Substitutions in a minibinder against bacterial 1-deoxy-D-xylulose-5-phosphate synthase

Target sequence, possibly a single domain of the enzyme: MPSKSSTQSRIIWIECKGDDGIVGPARIGRVTFSKSGKSLYYRGDRFVTLAGQGFKSNYMRVGTHEHYWISRCRKDGRDALYNTDIVIDDEVQEEYWTEIRKKAENVNISCFQATGKTTR

Starting binder, 69 residues: QSPSLEEILEELREEIRAYFSSPEGFEELQRFFQQFNRQLLVNSDGDDDDEYEELYDELRIEIYDYFDR

The predicted pose of the binder on its target:
């Protein structure tokens, strides 16, 4: 896996789109980026930008037809557009709750259901 | 009398939405939004995101509504 200096890894929202391309399960995990962000790396996989050509998606996992919506994790936790289930990768769980969400009382939560911003 | 600032901004939103409802305008909006999202992924430290959150949400919802037509 190509690496940059350790200061460029981030905790990121990674939503796999389902077979219909609308919504699927999401993970919160640690990601590293190429300088432009056209490639990113997560759990040994490379993802490349769809360059604006995705249906409700912005990245594709290289070597597959899987499309993703990949975005920053928000402080307020309102990352999901549609209702979906989230799994937080173990290695980022404490940091996600304490540093991004500022909700240290939640540090033992490893998965949750996100309420989407729309119900369509 | 004169419209409020909020009314002016609402009317501007509707005019922009109308342009971006065309296929050409929609392609421009989607490219802009994905570049915007990519810049946030790469450049943001997470400390200044509140000022972009409303714009980000508005743009994403507009794009997804267009796809649902």

The site combined a hydrophobic patch (target I12, F33, Y59 and I70), a nearby surface of target F55, W69, L81 and Y82, and many basic side chains, including target R10, K56, R72, R74, K75 and K117. The binder met it with its second and third helices and the loop between them. All structures and binding outcomes here came from a computational prediction, and none was measured experimentally. Each round made substitutions in the template, the best binder so far.

Round 1 introduced D45Y/R60Q, and predicted affinity fell. Loop residue D45 had made no stable contact, while R60, in helix 3, had rested on target W69 and L81 and hydrogen-bonded to the backbone of target D79. The variant could not be placed confidently, leaving the cause open.

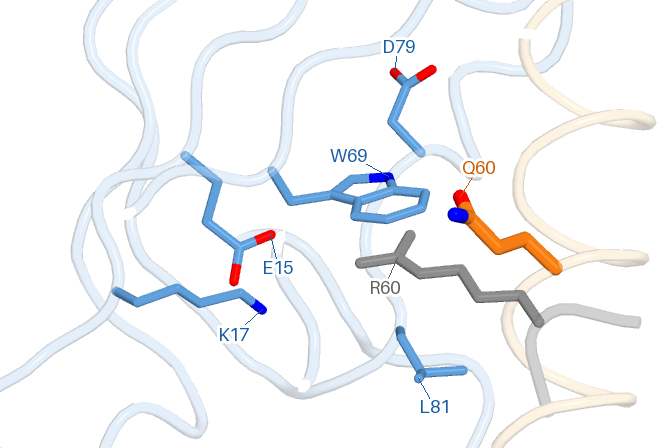
R60Q overlaid on the template's pose near target W69, D79 and L81, with the old side chain gray, the new one orange and target residues blue. The close-ups each come from a single predicted structure, whose polar contacts are dashed; the text counts only contacts that most of the models share.

Round 2, L41F/S44D/D47E, was computed to be unfavorable. L41, in helix 2, had sat against the hydrophobic patch and target S71. In the loop, the S44 backbone had bonded to target R10, and D47 had grazed target K75. Phenylalanine may have crowded the patch, but no reliable pose emerged to show it.

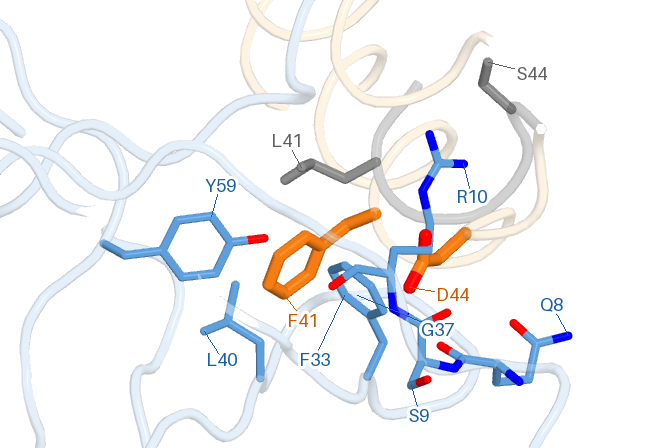
L41F and S44D overlaid on the template's pose near target R10, F33 and Y59.

With R31K/N37A/D68I in round 3, predicted affinity was lower. R31 had only brushed target A51, but N37 had hydrogen-bonded to the backbone of target I70, and D68 had formed a salt bridge with target K56. Alanine and isoleucine cannot make those side-chain bonds, a plausible cost, although the variant's placement was uncertain.

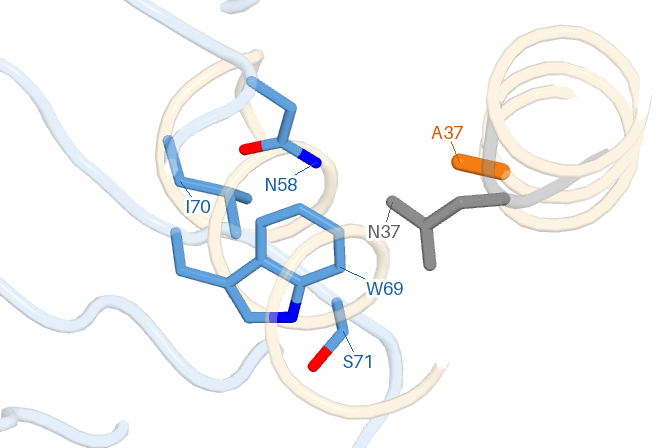
N37A overlaid on the template's pose beside target W69, I70 and S71.

Round 4 tried L41W/F67E, and the modelled interface deteriorated. No trustworthy pose was found. Tryptophan was a much bulkier occupant for the hydrophobic patch, and glutamate put a charge where F67, late in helix 3, had lain against target F55. Either could have been responsible.

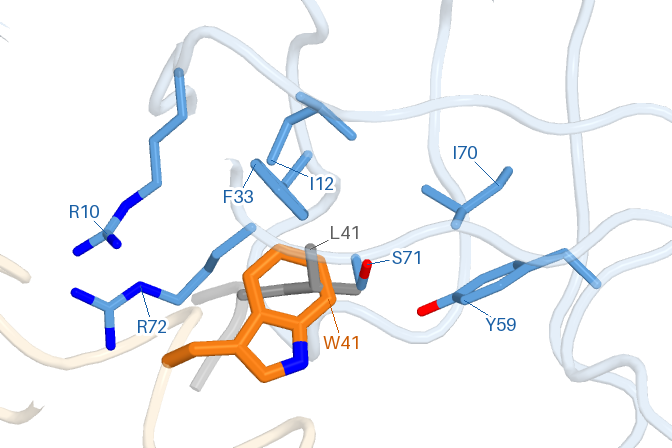
L41W among target I12, F33, Y59 and I70.

In round 5, N43I/D45Y/E53D raised predicted affinity. Y45 reached from the loop to lie against target R72 and hydrogen-bond to the backbone of target C73. The I43 backbone bonded to target R10, which N43 had scarcely touched, while S44 lost its bond there. In helix 3, the shorter D53 kept the salt bridge to target R74 and added one to target R72. The gain could not be assigned to one substitution, but Y45 evidently suited this combination better than that of round 1. This variant became the template.

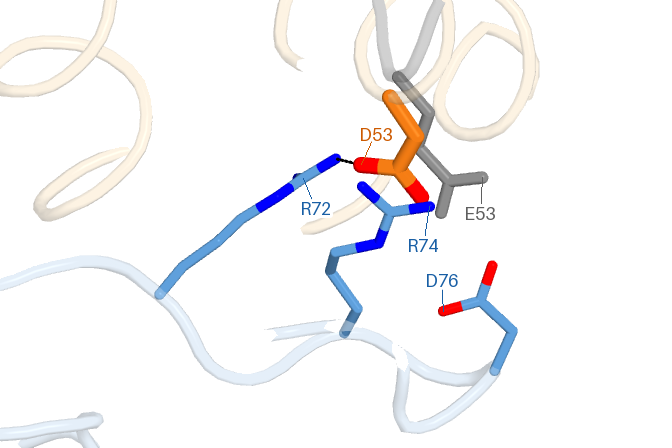
E53D with target R72, R74 and D76.

Round 6 made Q1S/Y45V, and predicted affinity fell sharply. Q1 had no lasting target contact, so suspicion fell on position 45, where valine lacks the ring and hydroxyl that had probably let tyrosine engage target R72 and C73. Without a dependable pose, this remained an inference.

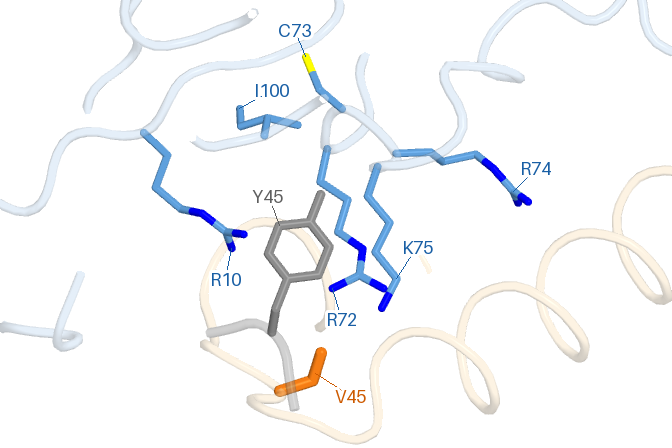
Y45V near target R72, C73 and K75.

S44P, alone in round 7, was computed to be favorable. S44 no longer held the target, and proline made only a glancing contact with target R10. Elsewhere I61 settled against target L81, while Y45 left target R72 and D68 lost contacts with target Y82 and R120. These shifts did not clearly explain the gain; proline may have stiffened the loop in a useful shape. The substitution was carried forward.

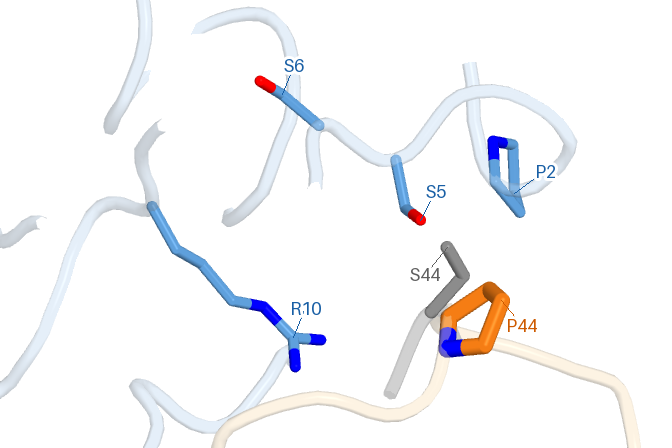
S44P near target R10, S5 and S6.

Round 8 tested Y56F, and predicted affinity was lower. Y56, in helix 3, had hydrogen-bonded to target W69, whereas phenylalanine simply packed against target W69 and S71. The salt bridge to target R74 also moved from D53 to E54, and binder L40 lost its backbone bond to target R10. The hydroxyl seemed worth more than the added nonpolar contact.

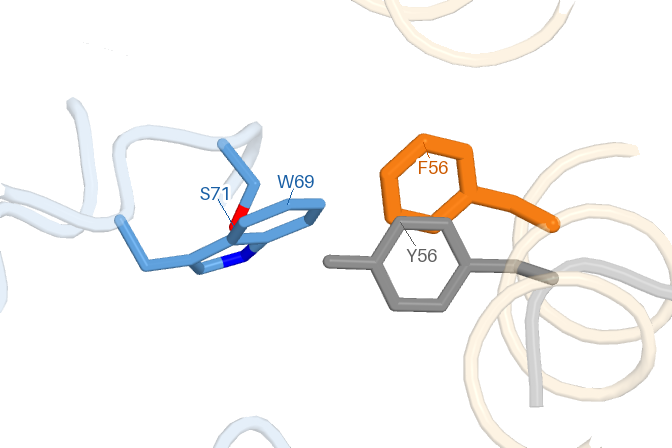
Y56F beside target W69 and S71.

After E27K/L40N/F67N in round 9, the modelled interface deteriorated badly. E27 had been marginal, but binder L40 had leaned on target R72, and F67 on target F55 and K56. Two small polar side chains probably covered those surfaces poorly, though the model could not settle on a pose.

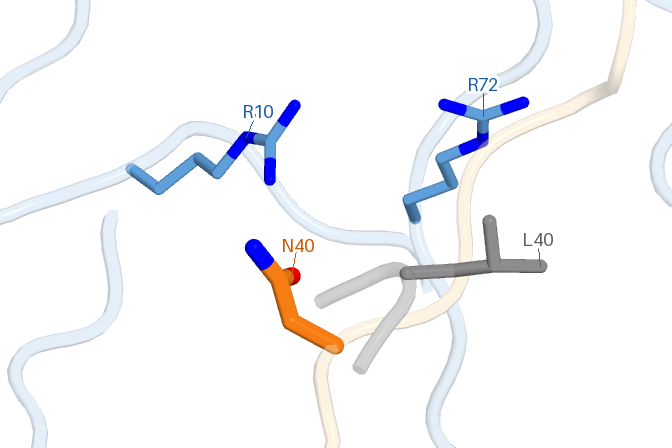
L40N overlaid on the template's pose near target R10 and R72.

Round 10, L41P/I43K/Y64F, gave far lower predicted affinity and no credible placement. Proline could have distorted helix 2 at the hydrophobic patch, and lysine brought positive charge near target R10. Phenylalanine lacked the hydroxyl with which Y64, in helix 3, had presumably bonded to the backbone of target K56. Their separate effects were unknown.

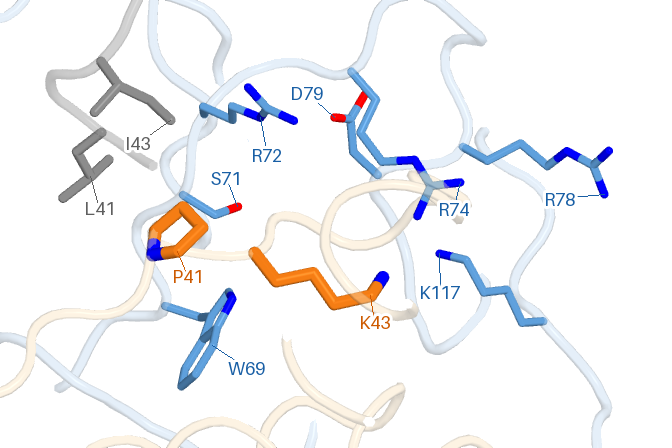
L41P and I43K overlaid on the template's pose, with target W69, S71, R72 and R74 among the residues drawn.

Predicted affinity fell steeply with D57E/Y64I in round 11. In helix 3, D57 had formed salt bridges with target R74 and K117, and the longer glutamate kept only the first. I64 packed against target F55, K56 and L81, but lost tyrosine's contact with target Y82 and its hydrogen bond to the target K56 backbone. Keeping the charge and the hydrophobic bulk was apparently not enough when the shapes changed.

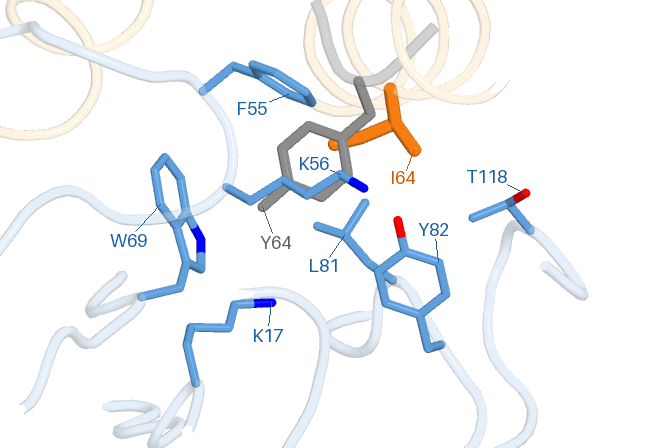
Y64I among target F55, K56, L81 and Y82.

Round 12 combined D53Y/D57L/I61M, which was computed to be strongly unfavorable. The two aspartates had together paired with target R72, R74 and K117, and I61 had touched target L81. No firm pose was obtained, but removing two acids from so basic a surface was the likeliest cause.

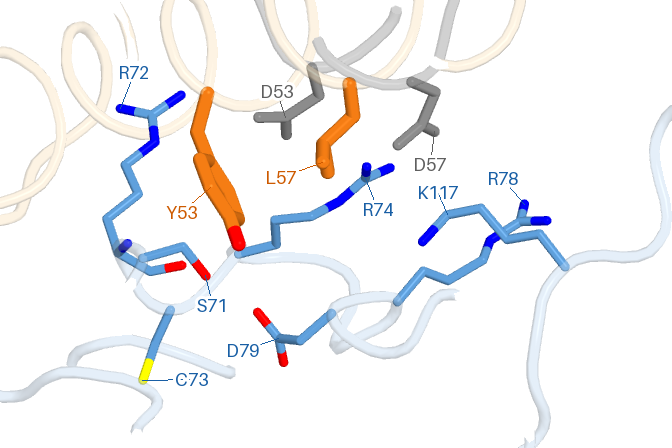
D53Y and D57L overlaid on the template's pose near target R72, R74 and K117.

In round 13, D49E/R60N lowered predicted affinity. D49, early in helix 3, had bridged target R72 and K75, whereas glutamate held only the lysine. N60 escaped arginine's like-charge proximity to target K17 and still touched target L81, but no longer reached target W69. Y64 also lost its bond to the target K56 backbone. Either substitution might have accounted for the decline.

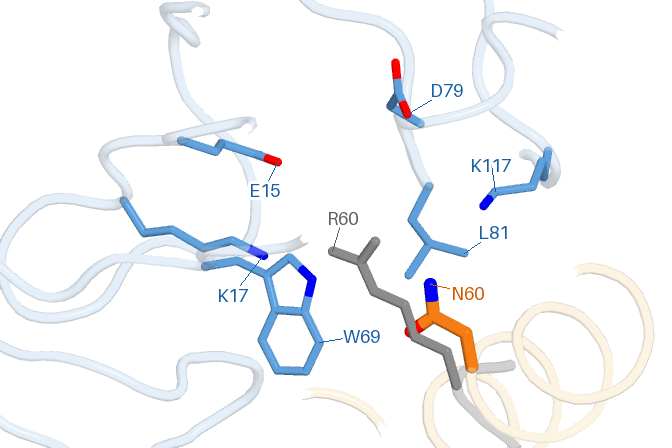
R60N near target K17, W69 and L81.

Round 14 made R60Y alone, and the modelled interface deteriorated. Tyrosine lay against target L81 and K117 but gave up target W69, and both I61 and Y64 came off target L81. As in round 13, relief from the like charge at target K17 brought no net gain, suggesting that arginine's long, flexible reach across the tryptophan mattered more.

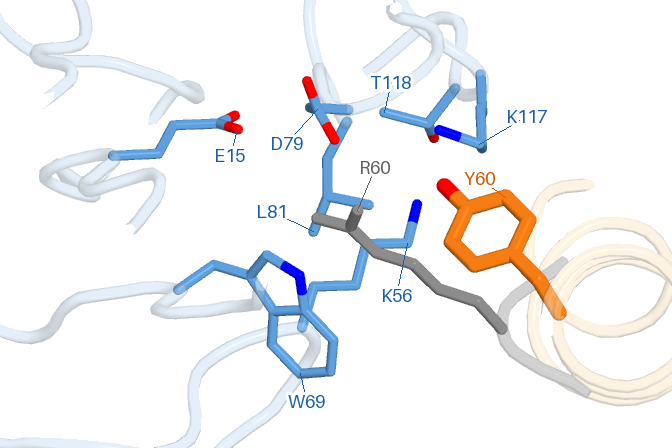
R60Y near target W69, L81 and K117.

Round 15 paired Y56F/F67Y, and predicted affinity was essentially unchanged. F56 again traded the hydrogen bond to target W69 for packing. Y67 kept the contacts with target F55 and K56 and added a hydrogen bond to the backbone of target G54. Since Y56F alone had been unfavorable on the same template, F67Y appeared to offset it. Neither was retained.

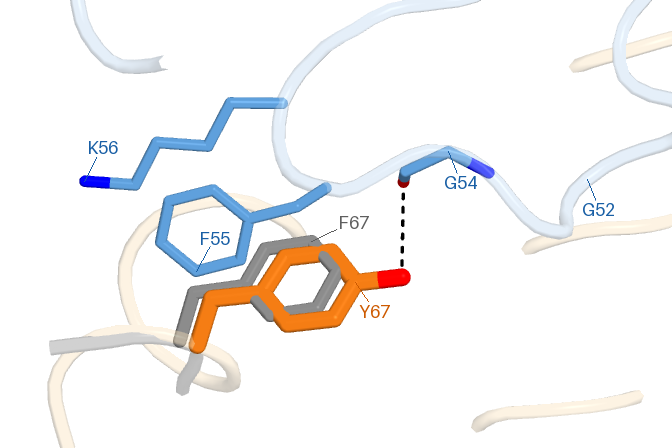
F67Y beside target G54, F55 and K56.

With D57A/Y64D in round 16, predicted affinity dropped a long way, and the binder's position became uncertain. Alanine could not pair with target R74 or K117, and aspartate offered no ring to lay against target K56, L81 and Y82. These were the positions changed in round 11, and again their contributions could not be separated.

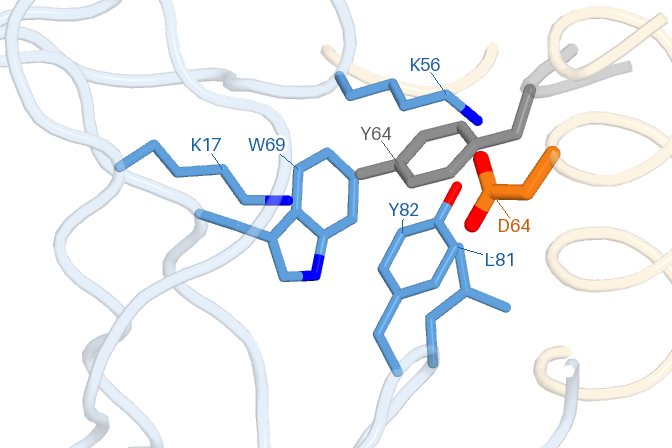
Y64D near target K56, L81 and Y82.

Round 17 brought Q34D/D47P, and the modelled interface improved. In helix 2, Q34 had rested on target N58; the shorter aspartate instead hydrogen-bonded to target T49 and sat against target A51 and G52. Position 47 had no stable contact before or after, so any benefit from proline presumably came through loop shape. Neither was tested alone, and both entered the template.

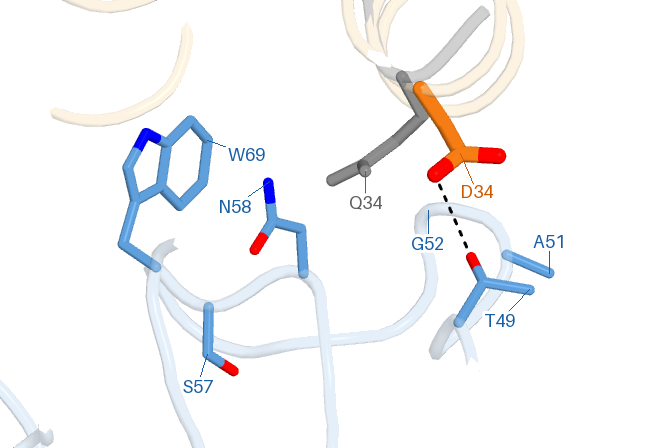
Q34D with target T49, A51, G52 and N58.

Round 18, Q30V/V42L/D49E, was computed to be unfavorable. In helix 2, V30 still touched target G52 but lost glutamine's hydrogen bond to its backbone, while L42 extended from target F33 onto target S36 and G37. E49 again held target K75 without target R72. D34 lost its bond to target T49, which R38 took up, and Y64 lost one to target K17. The extra packing seemingly did not repay the lost polar contacts.

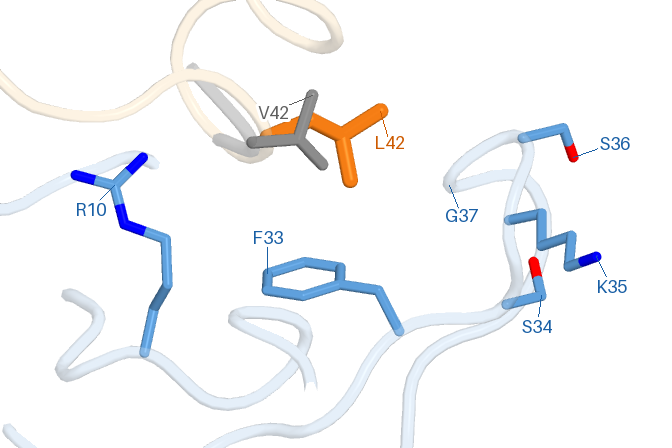
V42L near target F33, S36 and G37.

The best design was therefore the round 17 template, carrying Q34D/N43I/S44P/D45Y/D47P/E53D. Its interface was modelled with confidence, and its predicted affinity was far higher than that of the starting binder.

Final binder: QSPSLEEILEELREEIRAYFSSPEGFEELQRFFDQFNRQLLVIPYGPDDDEYDELYDELRIEIYDYFDR

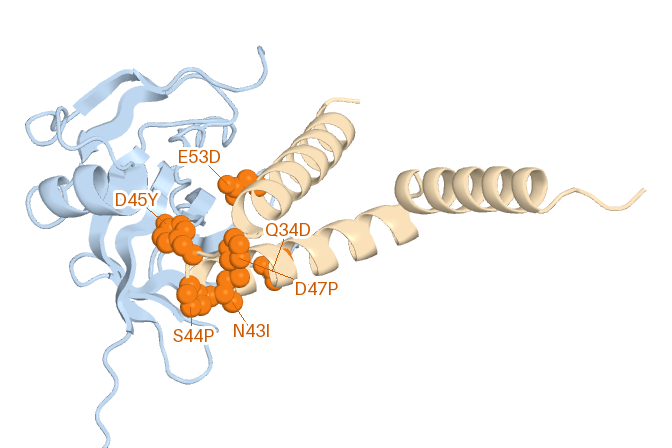
The final complex, with the target pale blue, the binder pale orange and side chains that differ from the start as orange spheres.

For this target, the predictions favored leucine at binder position 41 on the hydrophobic patch, with nonpolar neighbors at 40 and 42, and aspartates at 49, 53 and 57 facing target R72, R74, K75 and K117. Further along helix 3, they favored Y56 bonding to target W69, R60 lying across that tryptophan and near target E15, Y64 against target K56, L81 and Y82, and an aromatic residue at 67 on target F55. The best design also used Q30, D34 and N37 for hydrogen bonds and D68 for a salt bridge. In the loop, the predictions favored proline at 44 and, within combinations, I43, Y45 and P47.

The predictions argued against removing the Y56 hydroxyl on its own or putting tyrosine at 60. Less certainly, because these substitutions came in groups, they disfavored aromatics or proline at 41, valine at 45, removing the acids at 53 and 57, lengthening those at 49 and 57, losing the tyrosine at 64, and small or charged polar residues at 67.